The nanobody in this study covered a largely helical patch on a GUN4 domain-containing protein from Oscillatoriales. One helix ran through the middle of the patch, offering a mix of polar and hydrophobic side chains, with neighbouring helices and loops forming the rim. All structures here were computed, as was every verdict on whether a substitution helped, hurt or left binding alone; nothing was measured.

Target sequence: MTGETPLPSRYHQLREFLDRQNWRAADRETKRLMLQIMAKETLGHWTSADYREFPCEDIQILDQLWVSSSRGRFGFSVQQQIYQSLAGPNVINTAICEAFGERLGWRVNGNWLYYNELRFSLQAPPGNLPWFGVSKPPANSLNLLEKIFVETADFLDVLTGGTSYKDKGECLMGGSLYFGAFSAFTLKRCNL

Starting nanobody: EVQLQASGGGLVQAGGSLRLSCAASGRTFNRYAMAWFRQAPGKEREFVTAIFLIVGITSYTDSVKGRFTISRDNAKNTVYLEMNSLKPEDTAVYYCATRARAGYFDIENEKDYDYWGQGTQVTVSS

Co-folded model of the target and the binder:
């Protein structure tokens, strides 16, 4: 045996779910832990400060648990590598959001999946899990500036005969738009 | 730049034990995983075992499960390989390697490791 630091006890439930390949329970526990660590259980999502302040030790533990249990298929660092292959650091737009969603299997044939439509299995595409579930809730909860940003993109689509208004919120619900912020302010900061 | 120093090899009789160590120096706070590979004469280098350094989760090739144990001492930036019940087919040069960056990688693929030690000879006589 070795004289190394044991895994902090708050991660024991996640470790058990991952060891049993209970991917759905592992994903829900990951969200719970990320909210708990930042004291955001009541709010139910991260604020902009949380992206910059989430402890690097904790994101690294979360990543290594997911990567090791999935033989490299799942984890935030897998998602980060895919995101950076599409965008490079600090680039975010609708096309990258949609391409990222397609690569992760959050978007299939142009349609964003709902959470319960995920496969929760190793047969899902690389990076399919964890779901980025700490982002702000659906568009009816967005502040005015966020709504203007989303609707401005849809407004241009209407003027040009593009995508309908009904599709604008799915990029936010899929989590891909906020992944750019996660990538830049959490993962990159913590060397992921 | 990470430098790896492997040690602890030697000659041992079948059924015996050895303990290898791999000390990392230089810029070690970016280490994600460390692994042992081995290369027998005339054969390709093959994966033996690895450890994810933050969480301590390990992986082993089938032929060494139950006989070899990888461990870490992060305070000393060192990993160890405890080899028990050694067999003549374990004879090889044992290399330690480190993966410095996170991201998608195959833990068993030598090309996914960034830095390598010089190796240490293990010889198991019958």
């Amino acid at each position: 045996m070795t004289g190394e630091t044991p895994l902090p006890s708050r991660y024991h439930q996640l470790r058990e779910f991952l060891d049993r390949q209970n991917w759905r329970a592992a994903d829900r526990e990951t969200k719970r832990l990320m909210l708990q660590i930042m004291a955001k259980e009541t709010l139910g999502h991260w604020t902009s400060a949380d992206y910059r302040e989430f402890p690097c030790e904790d994101i690294q533990i979360l990543d290594q648990l997911w990567v090791s249990s999935s033989r490299g298929r799942f984890g935030f660092s897998v998602q980060q590598q895919i995101y950076q292959s599409l965008a490079g650091p600090n680039v975010i737009n609708t096309a990258i959001c949609e391409a990222f969603g397609e690569r992760l299997g959050w978007r299939v044939n142009g349609n964003w999946l709902y959470y319960n439509e995920l496969r929760f299995s190793l047969q899902a595409p690389p990076g399919n899990l964890p779901w980025f579930g700490v982002s702000k809730p659906p568009a009816n909860s967005l502040n005015l500036l966020e709504k203007i940003f989303v609707e401005t993109a849809d407004f241009l689509d209407v003027l040009t005969g593009g995508t309908s208004y009904k599709d604008k919120g799915e990029c936010l619900m899929g989590g891909s738009l906020y992944f750019g912020a996660f990538s830049a302010f959490t993962l990159k900061r913590c060397n992921l | 730049e990470v430098q790896l120093q492997a040690s602890g090899g030697g000659l041992v009789q079948a059924g015996g034990s050895l303990r290898l160590s791999c000390a990392a120096s230089g810029r070690t706070f970016n280490r994600y995983a460390m692994a042992w590979f081995r290369q027998a004469p005339g054969k390709e280098r093959e994966f033996v075992t690895a450890i994810f350094l933050i969480v301590g989760i390990t992986s082993y090739t089938d032929s060494v499960k139950g006989r070899f144990t990888i461990s870490r001492d992060n305070a000393k930036n060192t990993v160890y390989l405890e080899m028990n019940s050694l067999k003549p087919e374990d004879t090889a040069v044992y290399y330690c390697a480190t993966r410095a960056r996170a991201g998608y990688f195959d833990i068993e693929n030598e090309k996914d490791y960034d830095y390598w030690g010089q190796g240490t000879q293990v010889t198991v006589s019958s």

Residues are numbered sequentially along each chain, not by an antibody scheme. In the starting model, the nanobody's Y32, F52, I54 and V55 gathered around the target's Q64 on the central helix, while I57 lay against the target's R15 and S68. In CDR3, G103 and Y104 made backbone hydrogen bonds to the target's S77 and Q81, respectively. Salt bridges joined the nanobody's E108 to the target's R71, and framework residue R72 to the target's E4.

Each mutant was built from, and compared with, the working design, meaning the best sequence up to that point.

## Mutant 1: positions 30 and 32

N30→S + Y32→I, both in CDR1, gave a poorer predicted binder. Position 30 had no steady contact with either side chain. Y32, however, had hydrogen-bonded to the target's D63 and rested against Q64, and isoleucine kept only the backbone bond to Q64. The nanobody's R72 also lost a hydrogen bond to the backbone of target T5. Removing the tyrosine is the likelier cause, though the substitutions were not separated.

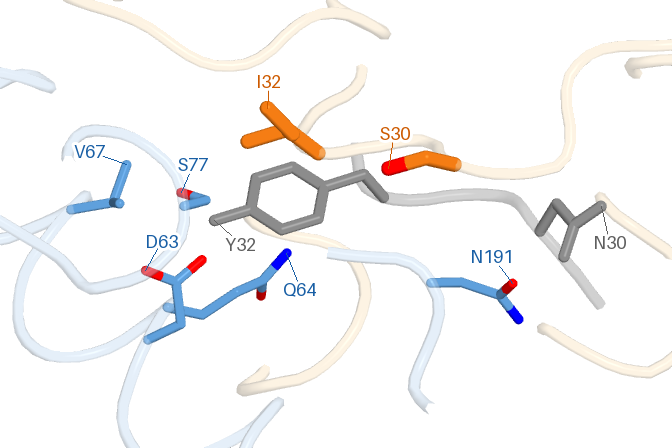
N30→S + Y32→I near target D63, Q64 and V67, with old side chains in gray, new ones in orange and target residues in blue. The close-ups each come from a single predicted structure, whose polar contacts are dashed; some don't hold up in repeat predictions, and the text doesn't count them.

## Mutant 2: positions 52 and 108

With F52→V + E108→Y, the modelled interaction got much weaker, and the nanobody could no longer be placed reliably. F52 in CDR2 had covered the target's Q64, V67 and S68, a span that valine is probably too short to reach. Tyrosine at 108 could not reproduce the salt bridge to target R71. Either loss could have been responsible.

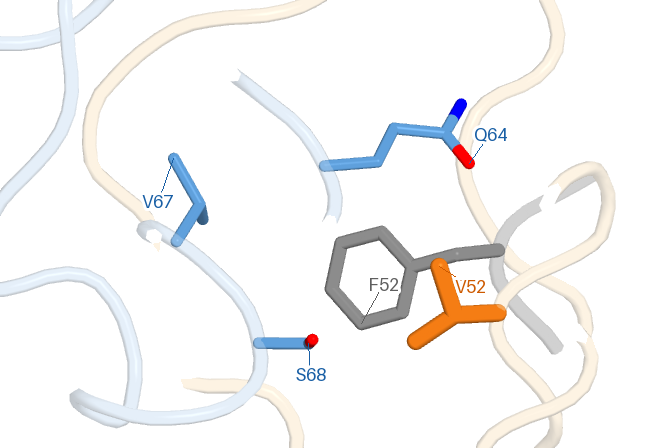
F52→V beside target Q64, V67 and S68.

## Mutant 3: position 102

A102→G was predicted to stabilize the complex, and it entered the working design. This CDR3 alanine had only grazed the target's D63, S77 and L192, and glycine just brushed S77. Nearby, the nanobody's Y104 traded contact with target V78 for P126, while the framework salt bridge to target E4 disappeared. Glycine allows backbone angles that alanine disfavors, so the loop may have settled more comfortably.

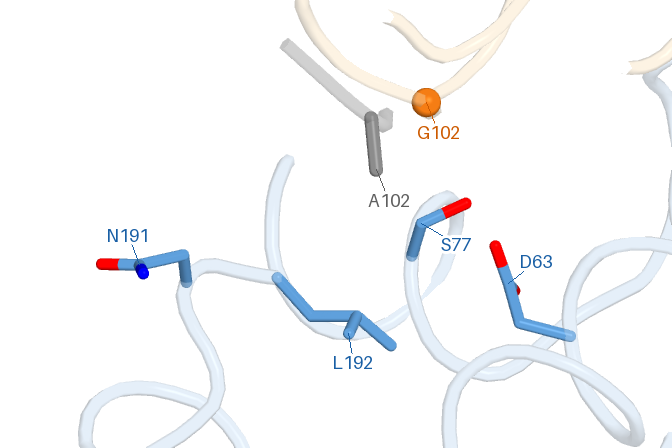
A102→G with target D63, S77, N191 and L192.

## Mutant 4: position 103

G103→D made a far poorer predicted binder, with no dependable placement on the target. The glycine had brought the CDR3 backbone close enough to hydrogen-bond to the target's S77. Aspartate adds bulk and charge and restricts the backbone, any of which might have prevented that approach.

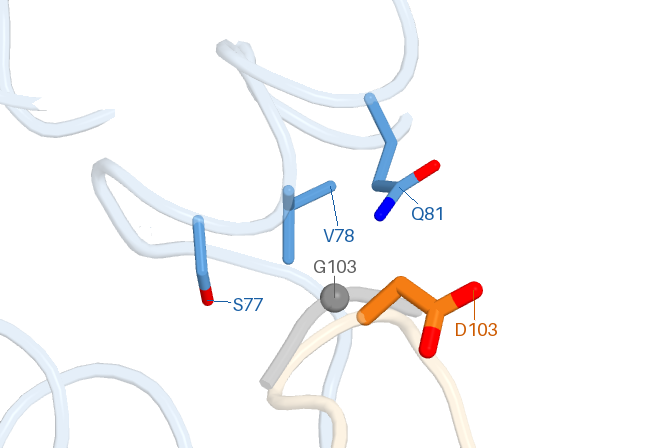
G103→D next to target S77, V78 and Q81.

## Mutant 5: positions 52 and 103

F52→M + G103→D was expected to be a much weaker binder, and its position on the target was again uncertain. Flexible methionine replaced a ring that had lain against the target's Q64 and S68. Because G103→D had done comparable damage alone, this mutant revealed little about methionine.

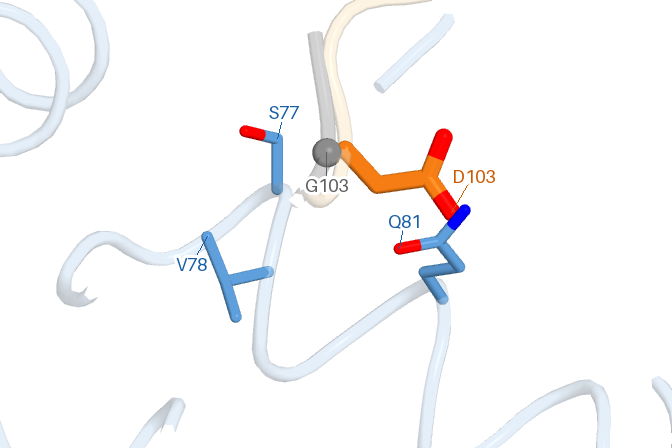
G103→D by target S77, V78 and Q81, with the mutant laid onto the earlier design's pose.

## Mutant 6: position 52

The modelled interaction got stronger with F52→Y, which was carried forward. Phenylalanine had touched the target's Q64 and S68, whereas tyrosine kept only S68 and made no new hydrogen bond, so the contacts do not explain the gain. A ring with a polar tip may simply suit this partly polar stretch of helix.

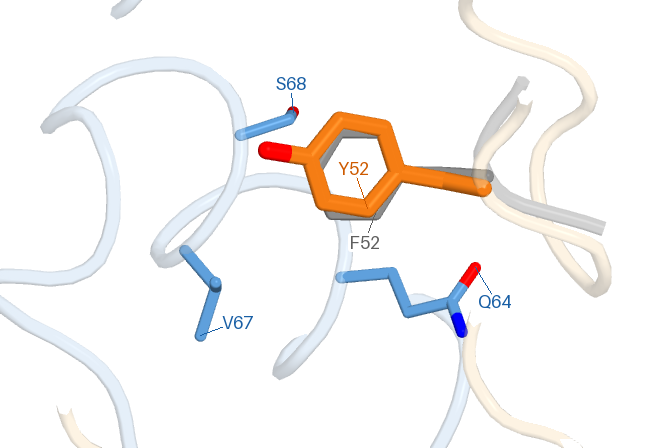
F52→Y alongside target Q64, V67 and S68.

## Mutant 7: position 54

I54→F left predicted binding essentially unchanged, and isoleucine stayed. Both side chains lay against the target's Q60 and Q64, and the backbone bond to Q64 survived. Phenylalanine gave up target I61, while the nanobody's Y52 regained Q64. This CDR2 position seemed to have room for a larger hydrophobic group without profiting from it.

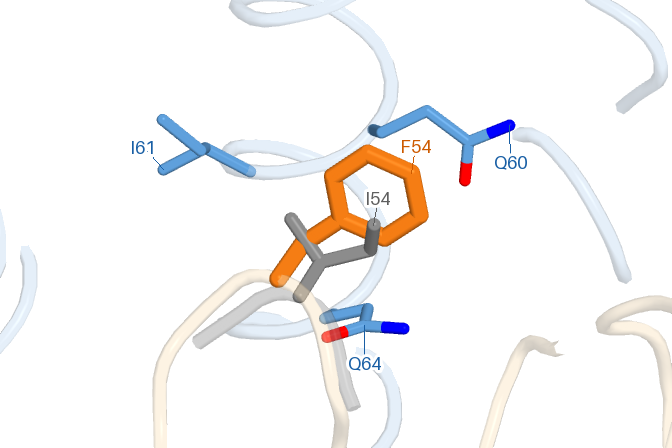
I54→F against target Q60, I61 and Q64.

## Mutant 8: positions 52 and 104

Y52→R + Y104→F was predicted to destabilize the complex severely, leaving no trustworthy model of the interface. Arginine put a flexible, charged chain where a ring had met the target's S68. Phenylalanine removed only the hydroxyl from a residue touching the target's G72, R73 and P126. Arginine was the more drastic change and is the likelier culprit, but neither was tried alone.

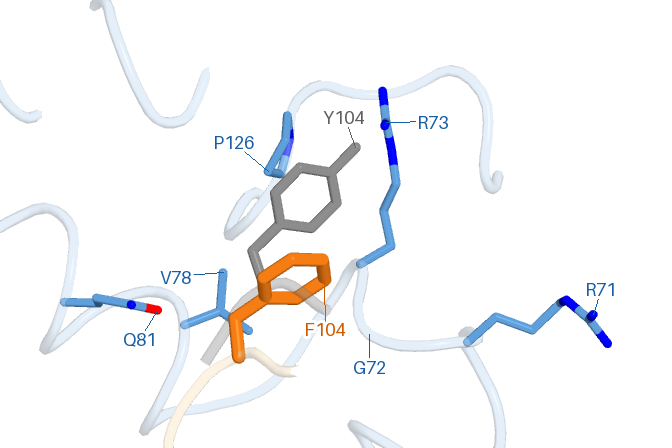
Y104→F among target R71, G72, R73, V78, Q81 and P126.

## Mutant 9: positions 53 and 104

L53→K + Y104→Q was expected to bind about as well as the working design and was not adopted. Leucine and lysine at 53 both merely skimmed the target's Q64. Glutamine at 104 lost the target's G72 and R73 but kept P126 and the backbone bond to Q81. The ring therefore looked dispensable, although the substitutions could have offset each other.

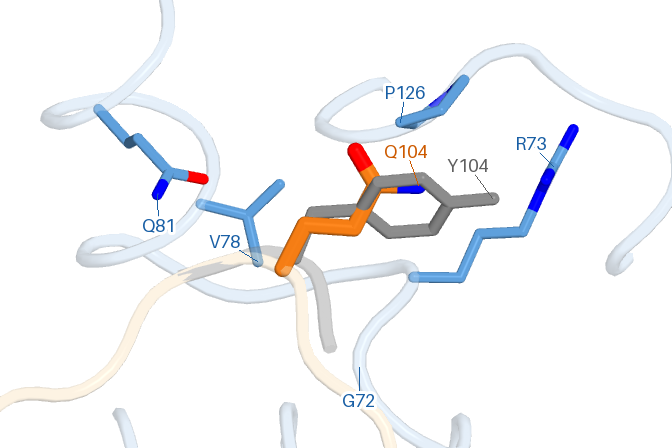
Y104→Q with target G72, R73, V78, Q81 and P126.

## Mutant 10: positions 101 and 104

R101→F + Y104→Q produced a better predicted binder, and both substitutions joined the working design. R101 in CDR3 had hydrogen-bonded to the backbone of the target's L192, while phenylalanine only brushed N191. Glutamine again kept target Q81 and P126 at the expense of G72 and R73, and the nanobody's F105 eased away from target V67.

These losses offer no explanation for an improvement. The contrast with the previous mutant hints at a role for F101, perhaps in shaping the loop, but neither substitution was isolated.

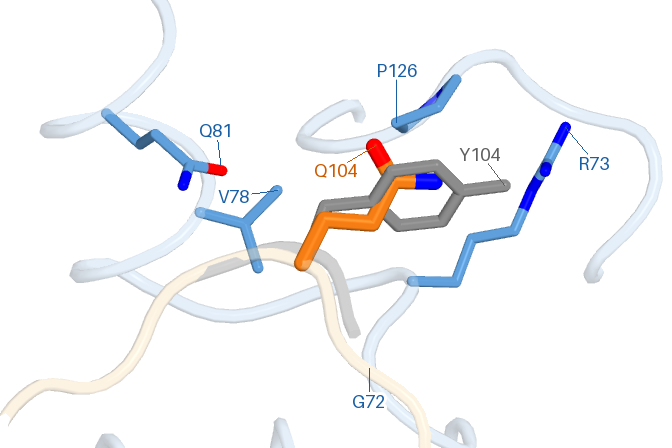
Y104→Q near target G72, R73, Q81 and P126.

## Mutant 11: position 55

After V55→S, the modelled interaction was far weaker. This CDR2 valine had nestled against the target's I61, Q64 and L65. Serine kept its hold on Q64 and even added a hydrogen bond to it, but lost both hydrophobic partners. The nanobody's I57 swapped target R15 for L65, and Y32 lost target V67. An extra hydrogen bond was apparently poor compensation for giving up a snug nonpolar fit.

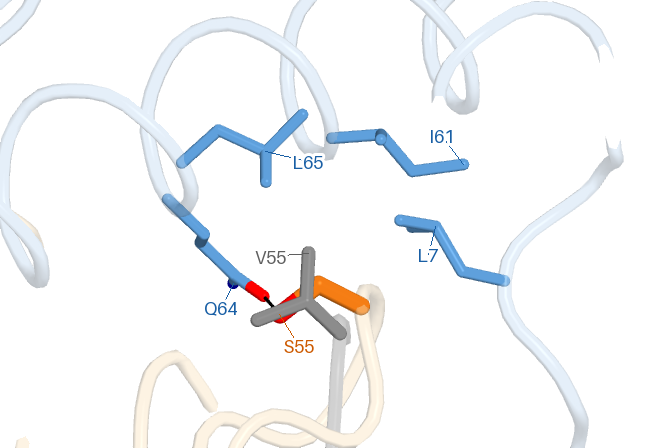
V55→S facing target L7, I61, Q64 and L65.

## Mutant 12: position 104

Q104→N made no appreciable difference to predicted binding, so glutamine remained. The shorter amide preserved the backbone bond to the target's Q81 but no longer reached P126, while the nanobody's N30 picked up target N191. Touching P126 did not seem essential.

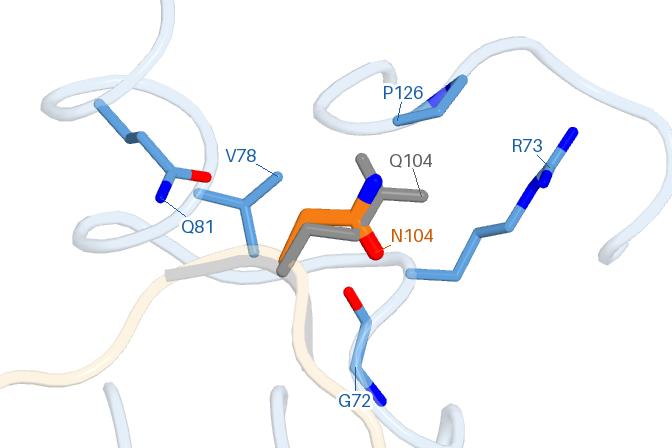
Q104→N close to target V78, Q81 and P126.

## Mutant 13: position 104 again

Q104→L was expected to be a weaker binder. Leucine kept both the backbone bond to the target's Q81 and the contact with P126, so no lost contact accounts for the result. Tyrosine, glutamine and asparagine all carry a polar group, which may suit this site better than pure hydrocarbon does.

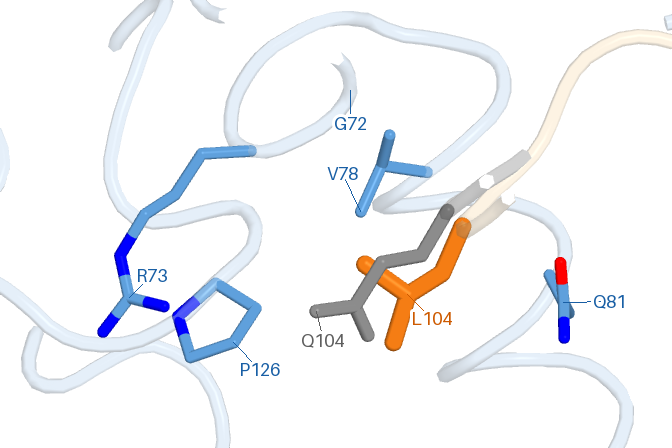
Q104→L close to target V78, Q81 and P126.

## Mutant 14: position 32

Y32→P was predicted to destabilize the complex greatly. The backbone bond to the target's Q64 persisted, but the hydrogen bond to D63 and the ring's contacts with Q64 and V67 were gone. A new hydrogen bond from the nanobody's N30 to target Q60, and contact between Q104 and target V78, did not make up for them. Proline may also have strained CDR1, but together with the first mutant, this pointed to the value of the tyrosine side chain.

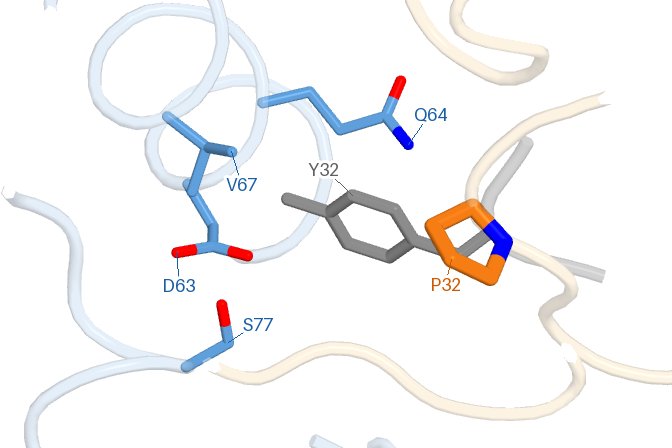
Y32→P beside target D63, Q64, V67 and S77.

## Mutant 15: position 105

F105→Y yielded a much poorer predicted binder. This CDR3 phenylalanine had only light contact with the target's V67, R71 and G72, and tyrosine pressed more firmly on V67, which does not explain so large a drop. The hydroxyl may have been buried without a partner, or may have disturbed the way the loop folded.

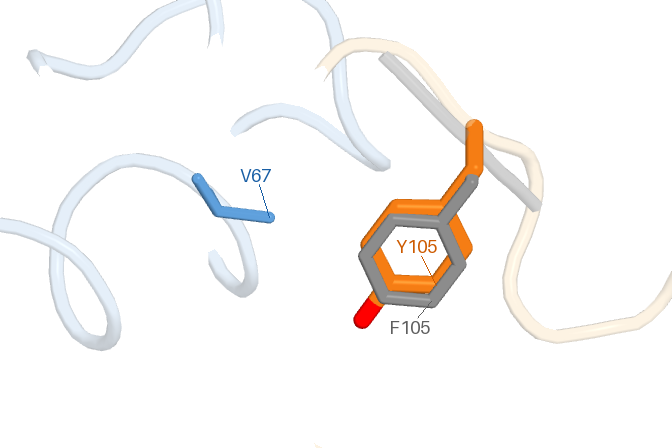
F105→Y next to target V67.

## Mutant 16: positions 52 and 57

Y52→H + I57→E made the modelled interaction far weaker, and no convincing arrangement of the complex emerged. Both original CDR2 residues had rested on the target's S68, with I57 also against R15. Glutamate might in principle pair with that arginine, but it replaced nonpolar surface just as histidine shrank the ring at 52. The blame cannot be divided between them.

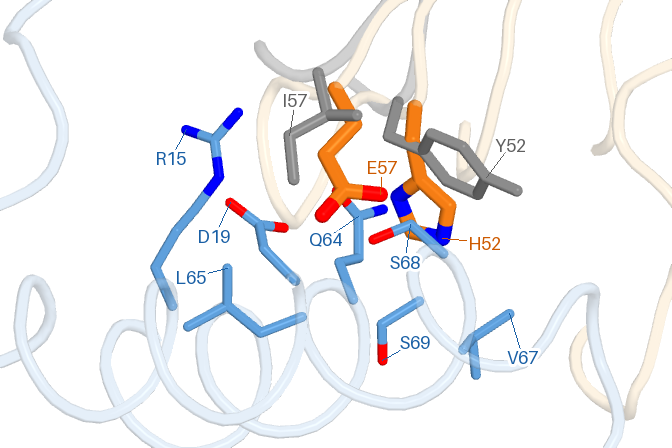
Y52→H + I57→E near target R15, Q64, V67 and S68, with the mutant laid onto the earlier design's pose.

## The final design and its interface

The best design overall was mutant 10, carrying F52→Y + R101→F + A102→G + Y104→Q. It was a far better predicted binder than the starting nanobody, and its interface was modelled with confidence.

Final nanobody: EVQLQASGGGLVQAGGSLRLSCAASGRTFNRYAMAWFRQAPGKEREFVTAIYLIVGITSYTDSVKGRFTISRDNAKNTVYLEMNSLKPEDTAVYYCATRAFGGQFDIENEKDYDYWGQGTQVTVSS

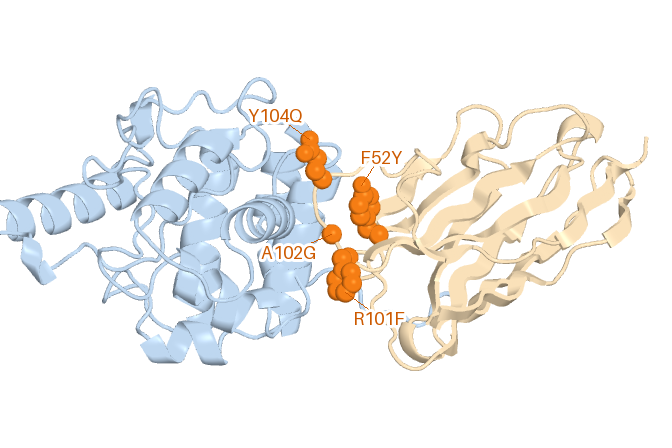
The whole final complex, with the target in pale blue, the nanobody in pale orange and side chains that differ from the start as orange spheres.

The predictions favor a binder built around the target's Q64, which took backbone hydrogen bonds from the nanobody's Y32, I54 and V55. Position 32 was best served by a tyrosine reaching target D63, and position 55 by a hydrophobic side chain against target I61 and L65. Position 54 accepted isoleucine or phenylalanine. Over target S68, the preferred pair was Y52 and I57, though replacements other than phenylalanine at 52, and the one tried at 57, came only in combinations.

In CDR3, the predictions favor glycine at 102 and 103, near target S77, and a side chain with a polar group at 104, whose backbone bonded to target Q81. Phenylalanine was preferred at 105 and, in company with Q104, at 101. At the rim, the nanobody's R72 and N74 touched target E4, with its D73 close enough for a possible charge repulsion that went untested.

The substitutions to avoid, by these predictions, are proline at 32, serine at 55, aspartate at 103, leucine at 104 and tyrosine at 105. Even a small change depended on its setting: adding a hydroxyl to phenylalanine strengthened the modelled interaction at position 52 and sharply weakened it at 105.